# Side-chain changes in a minibinder against RsfS

The target was the ribosomal silencing factor RsfS from Thermotogota. Its binding site combined a largely hydrophobic strand surface, a proline-containing loop and a helical patch of aromatic and leucine side chains.

Target sequence: MRDVLEELRLLLKLMREKEAIDPVVLDMRKTPLPTDYFVIVTANSQIHMGALRDAIVEFFESNGHPLIYFDKGTNYDWLLIDAGDIVVHVFTQRGREFYDLEGLWETTAVRLD

Starting binder, 76 residues: GMSEEELLDALTHEAIQLYMKMVEGEIDEEEAIRELERAVRELAAGQPPETVERLRALYERLREFIEEVAEFLARR

Predicted starting complex, target first:
Amino acid sequence: MRDVLEELRLLLKLMREKEAIDPVVLDMRKTPLPTDYFVIVTANSQIHMGALRDAIVEFFESNGHPLIYFDKGTNYDWLLIDAGDIVVHVFTQRGREFYDLEGLWETTAVRLD
Amino acid sequence: GMSEEELLDALTHEAIQLYMKMVEGEIDEEEAIRELERAVRELAAGQPPETVERLRALYERLREFIEEVAEFLARR
């Protein structure tokens, strides 16, 4: 059984090393969705967005954590990487503000920091 | 063939995709539920009864999730 909190810590470290902006982890376990965590980060450009996605995909694959799905770039304001118990959302600043997933889940999800 | 775990993951992923489309304004709650119902039927096709039962139980949780998303979106 994987230690998901340790994996999250390493993922956050990777994202900070790749200059992801304002990473937030939401504990989704009180929601009906059977995913444990959302990870939300901002990229400074669409190119940076793709680079973060590629690094995150490699992180999961190299750690033996199979991915269910990841976006290959059809929506450049919001990319999804679905690793099952962890779902990573990479936004531009514009996308993060407009879609406001943190506000959407504010009363149900628990922010981890 | 897909294992039971893979089928459950696929249905959960479908719900996440529908959620993104709802937040983006591409589909409404009713459309999302119709798509989820179709997904569970397709994944359950030909599966053993206990796997079908687990998929249907998961569908009910995911439908609740979609309803909560719709409620949150209506509030803002």

The binder faced this site with helices 1 and 3. All structures and binding effects were computed, not measured. Each round was compared with the parent, the best design up to that point.

## Helix 3 and the end of helix 1

Round 1, R61M+F65I+F72L, was predicted to weaken binding greatly. In the parent, binder Arg61 hydrogen-bonded to the backbone of target Pro32, and both phenylalanines lay against target Trp105. The variant could not be placed reliably. Losing the hydrogen bond or either ring may have contributed.

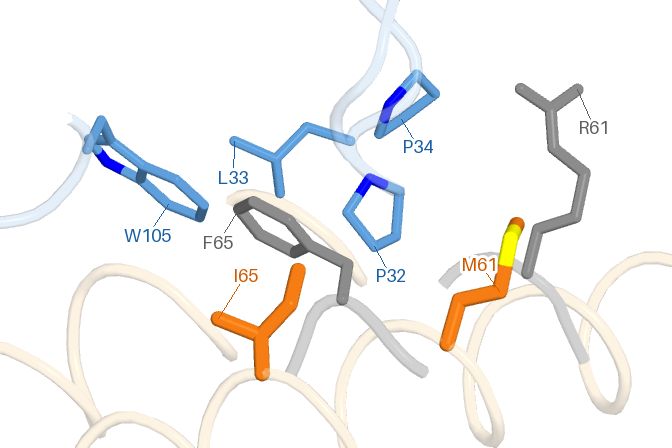
F65I and R61M near target Pro32, Pro34 and Trp105, with old side chains gray, new ones orange and target residues blue. Each close-up shows one of several predicted models, with close polar atoms joined by dashes; some don't hold up in repeat predictions, and the text doesn't count them.

In round 2, M20A+E24R was expected to hurt. Binder Met20 had touched target Trp78 and Leu80, and binder Glu24 had met target Trp78 and Tyr99. No dependable pose emerged, but alanine probably covered less of the hydrophobic strands, and arginine reversed a nearby charge.

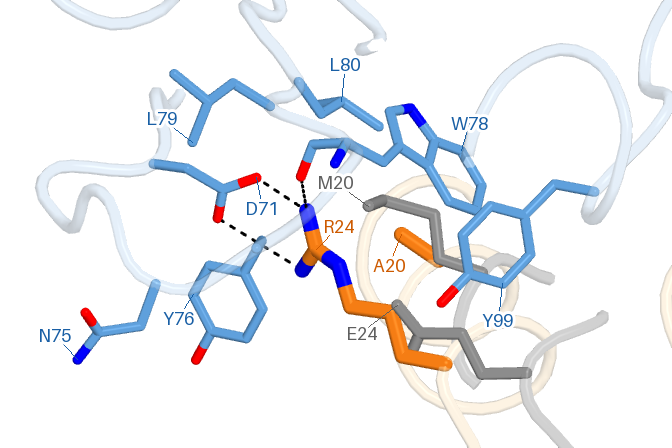
E24R and M20A beside target Trp78, Leu80 and Tyr99.

The E24N+R76I variant of round 3 was predicted to bind worse. Binder Asn24 kept target Tyr99 but lost Trp78, perhaps because it was shorter than glutamate. Binder Arg76 had only grazed target Phe98, Tyr99 and Asp100, and isoleucine found no lasting partner.

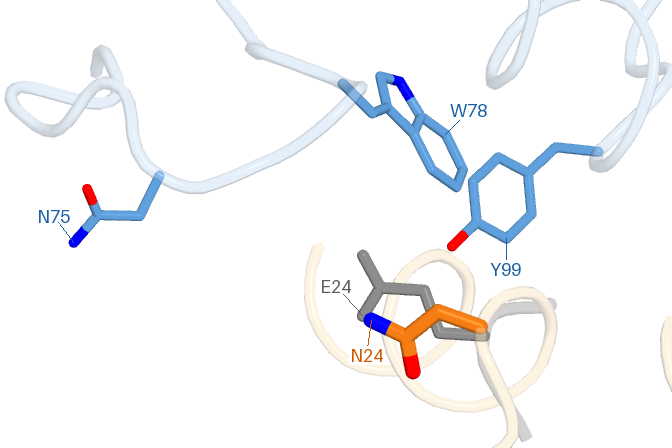
E24N with target Asn75, Trp78 and Tyr99.

Round 4 combined M20P+E68R+L73A and was predicted to be harmful. The pose changed: binder Pro20 met target Pro32, while binder residue 68 left that proline for target Trp78, Leu80 and a salt bridge with Asp71. Binder Ala73 lacked the leucine's contact with target Leu104. Proline may have distorted helix 1. The starting design remained the parent.

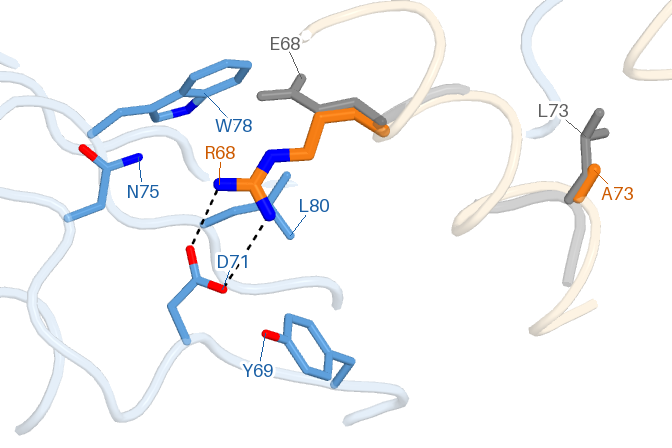
E68R and L73A, with the old binder laid onto the new pose and target Asp71, Trp78 and Leu80 drawn.

## Around target Trp105 and Tyr99

Round 5, E5K+Y19M+F65V, was predicted to strengthen binding greatly, and it became the parent. Binder Tyr19 had contacted target Phe38, Leu101, Leu104 and Trp105, with a hydrogen bond to the last; methionine kept only the packing against Leu104 and Trp105. Binder Val65 retained the phenylalanine's target partners, Pro32, Leu33 and Trp105, and binder residue 5 made no stable contact in either form. These contacts did not explain the gain. Flexible methionine may have let the helix settle more comfortably, but no change was tested alone.

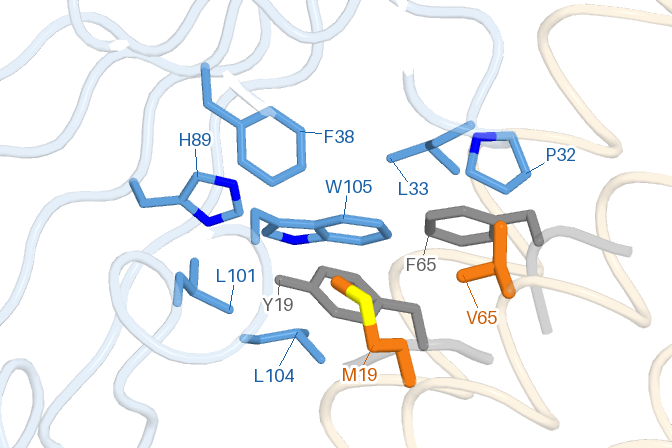
Y19M and F65V among target Pro32, Leu33, Phe38, Leu104 and Trp105.

V23Y+V65L+E68Y, in round 6, was expected to hurt badly. Binder Val23 had rested on target Tyr99, and binder Val65 and Glu68 on target Pro32. All three replacements were larger, so crowding was plausible, although the variant's position was too uncertain to show it.

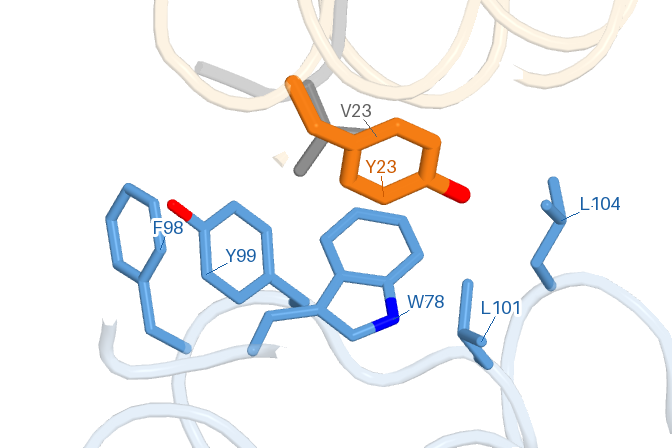
V23Y near target Trp78, Tyr99 and Leu101.

For round 7, E24D+V69W+F72V was predicted to bind far worse. The parent's Glu24 hydrogen-bonded to target Tyr99, its Val69 touched target Leu104, and its Phe72 covered target Asp100, Gly103 and Leu104. Without a trustworthy pose, the shorter acid and the redistributed bulk on helix 3 were both possible causes.

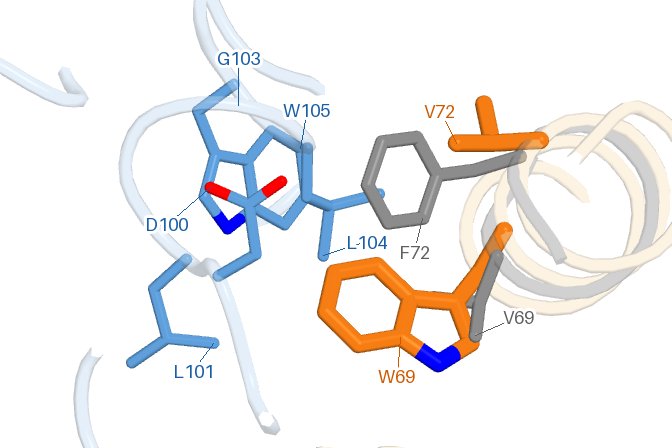
F72V and V69W, laid onto the earlier design's pose, beside target Asp100, Gly103 and Leu104.

Round 8 introduced Q17W+E24Y, which was predicted to be very harmful. Binder Gln17 had only brushed target Tyr69, Trp78 and Leu80. The complex was poorly defined; two large rings may not have fitted, and the glutamate that bonded to target Tyr99 was gone.

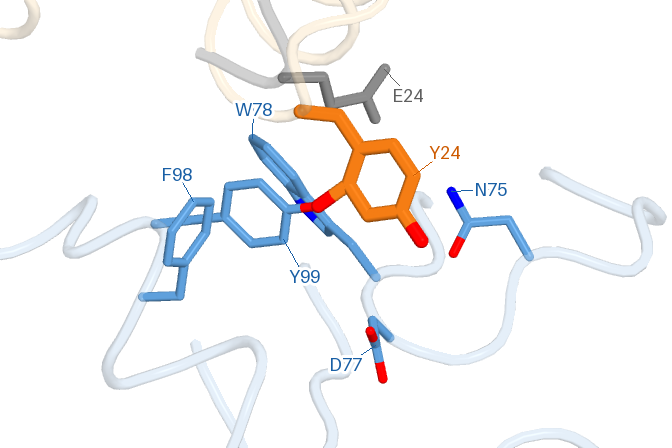
E24Y alongside target Trp78, Phe98 and Tyr99.

## The target's proline loop and strand surface

In round 9, L58K+E64F was predicted to weaken binding sharply. Binder Leu58 and Glu64 had lain against target Pro34 and Pro32, respectively. No reliable arrangement was found, leaving it unclear whether the added charge or the added ring suited this loop poorly.

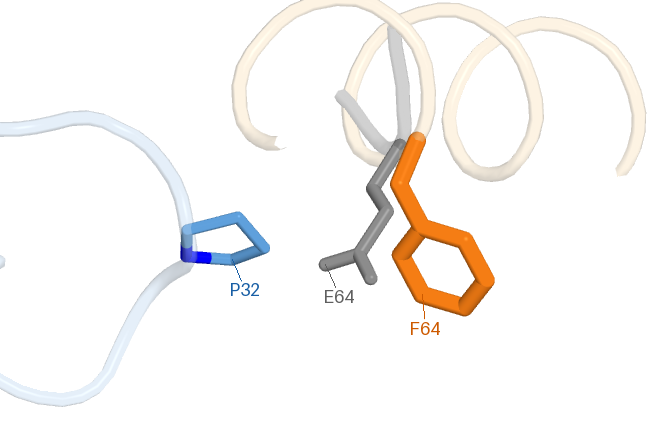
E64F, laid onto the earlier design's pose, next to target Pro32.

Round 10, M20A+V65F, was predicted to bind much worse. Binder Met20 had sat among target Trp78, Phe91, Tyr99 and Leu101. In a different pose, binder Ala20 moved to target Pro32, while binder Phe65 met target Trp78, Tyr99, Leu101 and Leu104. The ring thus took over much of the methionine's patch, suggesting that this surface favored a substantial hydrophobic partner.

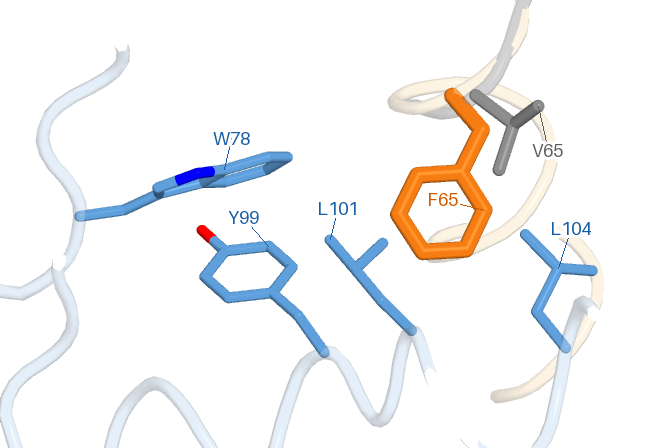
V65F with target Trp78, Tyr99, Leu101 and Leu104, the old binder laid onto the new pose.

H13Y+E64W+F72Y followed in round 11 and was expected to hurt severely. Binder His13 had packed against target Ile68, Tyr69 and Leu80 and hydrogen-bonded to Asp82. Tyrosine might not have reproduced that geometry. With the pose unresolved, however, the added bulk near target Pro32 or the new hydroxyl near target Leu104 could also have mattered.

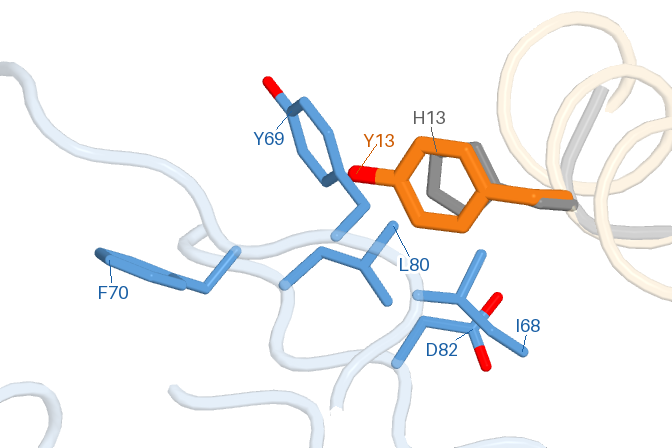
H13Y, laid onto the earlier design's pose, near target Ile68, Tyr69 and Asp82.

The round 12 pair, L58F+V65I, was predicted to be strongly harmful. Both changes enlarged binder side chains that had touched the target's Pro32 to Pro34 loop. No credible pose resulted, so a poor match in shape remained only a possibility.

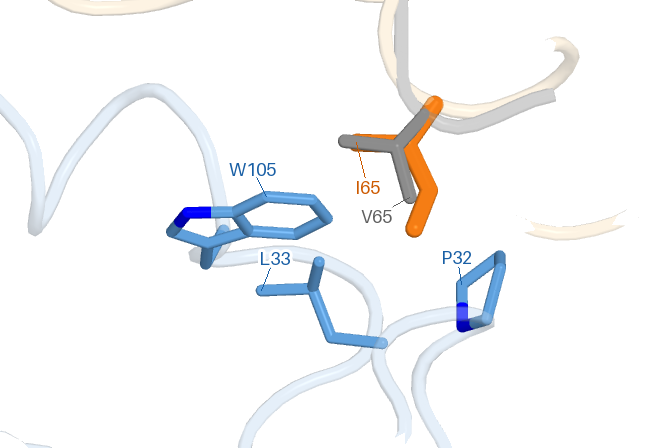
V65I beside target Pro32, Leu33 and Trp105.

Round 13 tried V23I+V65R, and binding was predicted to weaken greatly. The variant's placement was uncertain. In the parent's pose, arginine would have brought a charge among nonpolar target Pro32, Leu33 and Trp105, while isoleucine would have added bulk at target Tyr99. The round 5 design was still the parent.

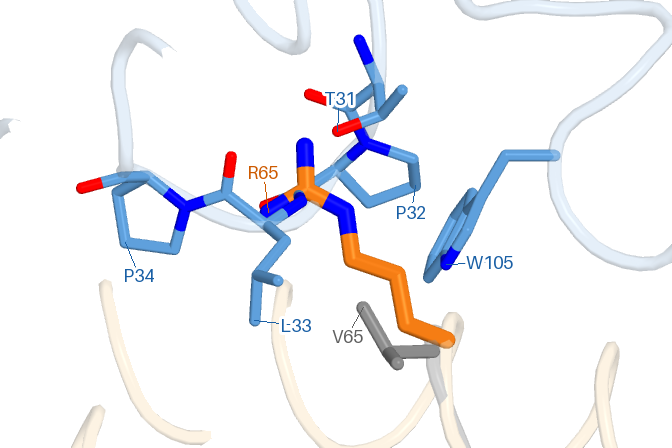
V65R, laid onto the earlier design's pose, among target Pro32, Leu33 and Trp105.

With L11A+L58Q, round 14 was predicted to bind better, and both changes were kept. Binder Gln58 touched target Pro34 as leucine had, and binder residue 11 had no persistent target contact before or after. Elsewhere, binder Lys5 gained a salt bridge to target Asp85, and binder Thr12 and Met19 reached target Leu33 and Phe38, respectively. Binder Arg61 lost its backbone bond to target Pro32. A small resettling of the helices might have accounted for the benefit.

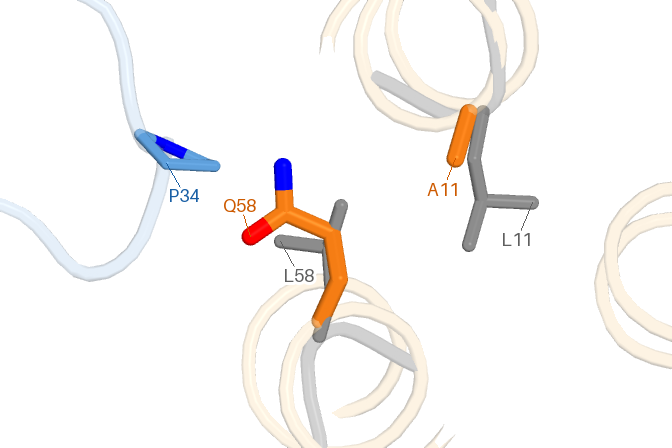
L58Q and L11A, with target Pro34 drawn.

## The target's Leu104 and Trp105 patch

Round 15, V65F+F72K, was expected to help and became the parent. Binder Phe65 kept the valine's target partners, Pro32, Leu33 and Trp105. Binder Lys72 gave up the ring's contacts with target Asp100 and Gly103, but lay along Leu104 and Trp105 and hydrogen-bonded to the Leu104 backbone. Lysine may have suited this edge by offering both a nonpolar stem and a donor tip.

Binder Met19 also gained target Trp78 and Leu101, binder Met20 traded target Phe91 and Tyr99 for Leu80, and binder Lys5 lost its salt bridge. The contrast with round 10 suggested that the outcome of V65F depended on the accompanying changes.

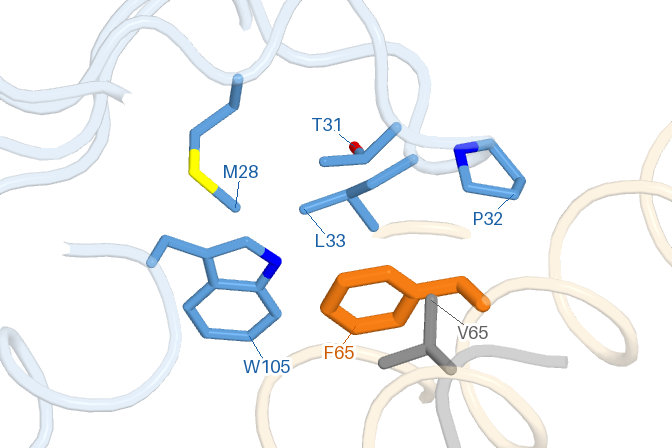
V65F among target Met28, Pro32, Leu33 and Trp105.

In round 16, D9Y+M19Y was predicted to bind far worse and was not kept. Binder Tyr9 retained target Ile68 and added Gly84 and a hydrogen bond to Asp85. Binder Tyr19 bonded to target Trp105 and touched Leu104, but lost the methionine's contacts with Trp78 and Leu101. Binder Glu68 switched its hydrogen bond from target Trp105 to Thr108, binder Lys72 bonded to target Thr107 and Thr108, and binder Ile16 lost target Val87. The added polar contacts apparently did not compensate for poorer hydrophobic packing.

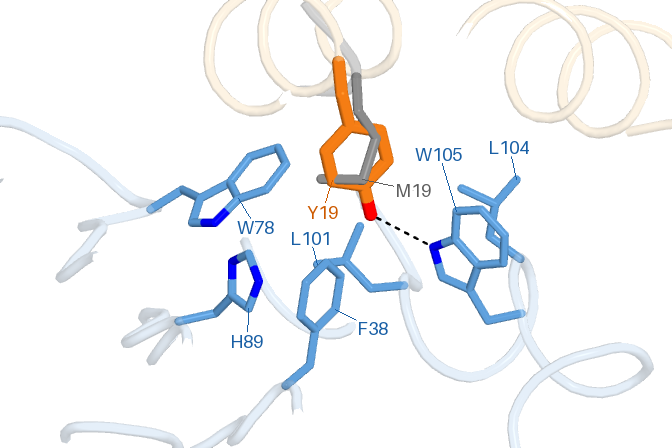
M19Y surrounded by target Phe38, Trp78, Leu101 and Trp105.

## The whole interface

The best design came from round 15 and was predicted to bind far better than the start. It carried E5K+L11A+Y19M+L58Q+F72K, with position 65 back at phenylalanine.

Final sequence: GMSEKELLDAATHEAIQLMMKMVEGEIDEEEAIRELERAVRELAAGQPPETVERLRAQYERLREFIEEVAEKLARR

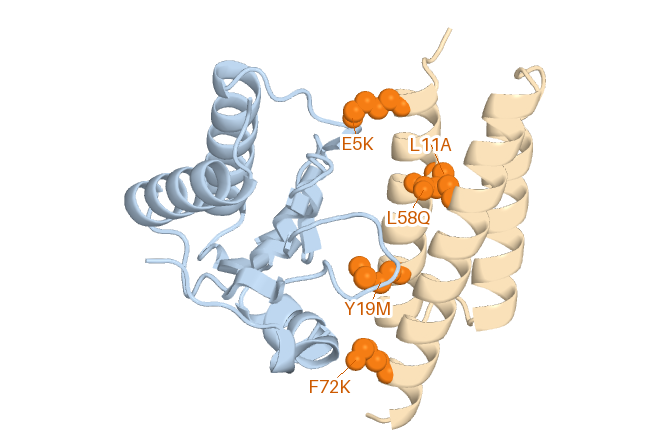
The final complex, with the target pale blue, the binder pale orange and side chains that differ from the start as orange spheres.

The predictions favored a hydrophobic center on helix 1, although changes always came in groups, so individual preferences remained inferences. Binder Ile16, Met19 and Met20 covered target Leu33, Phe38, Trp78, Leu80, Leu101 and Trp105. Designs with methionine at position 19 beat those with tyrosine in both comparisons. On either side, binder His13 bonded to target Asp82, and binder Val23 and Glu24 met target Trp78 and Tyr99.

On helix 3, the favored designs had phenylalanine or valine at position 65, between the target's proline loop and Trp105. The best also had compact Val69, nonpolar Leu73, and Lys72 reaching the backbone of target Leu104.

The predictions disfavored combinations that put alanine or proline at binder position 20, enlarged Val23, replaced Glu24, made position 64 aromatic, or put isoleucine, leucine or arginine at position 65. Overall, they appeared to reward well-fitted nonpolar side chains more than extra bulk or extra hydrogen bonds.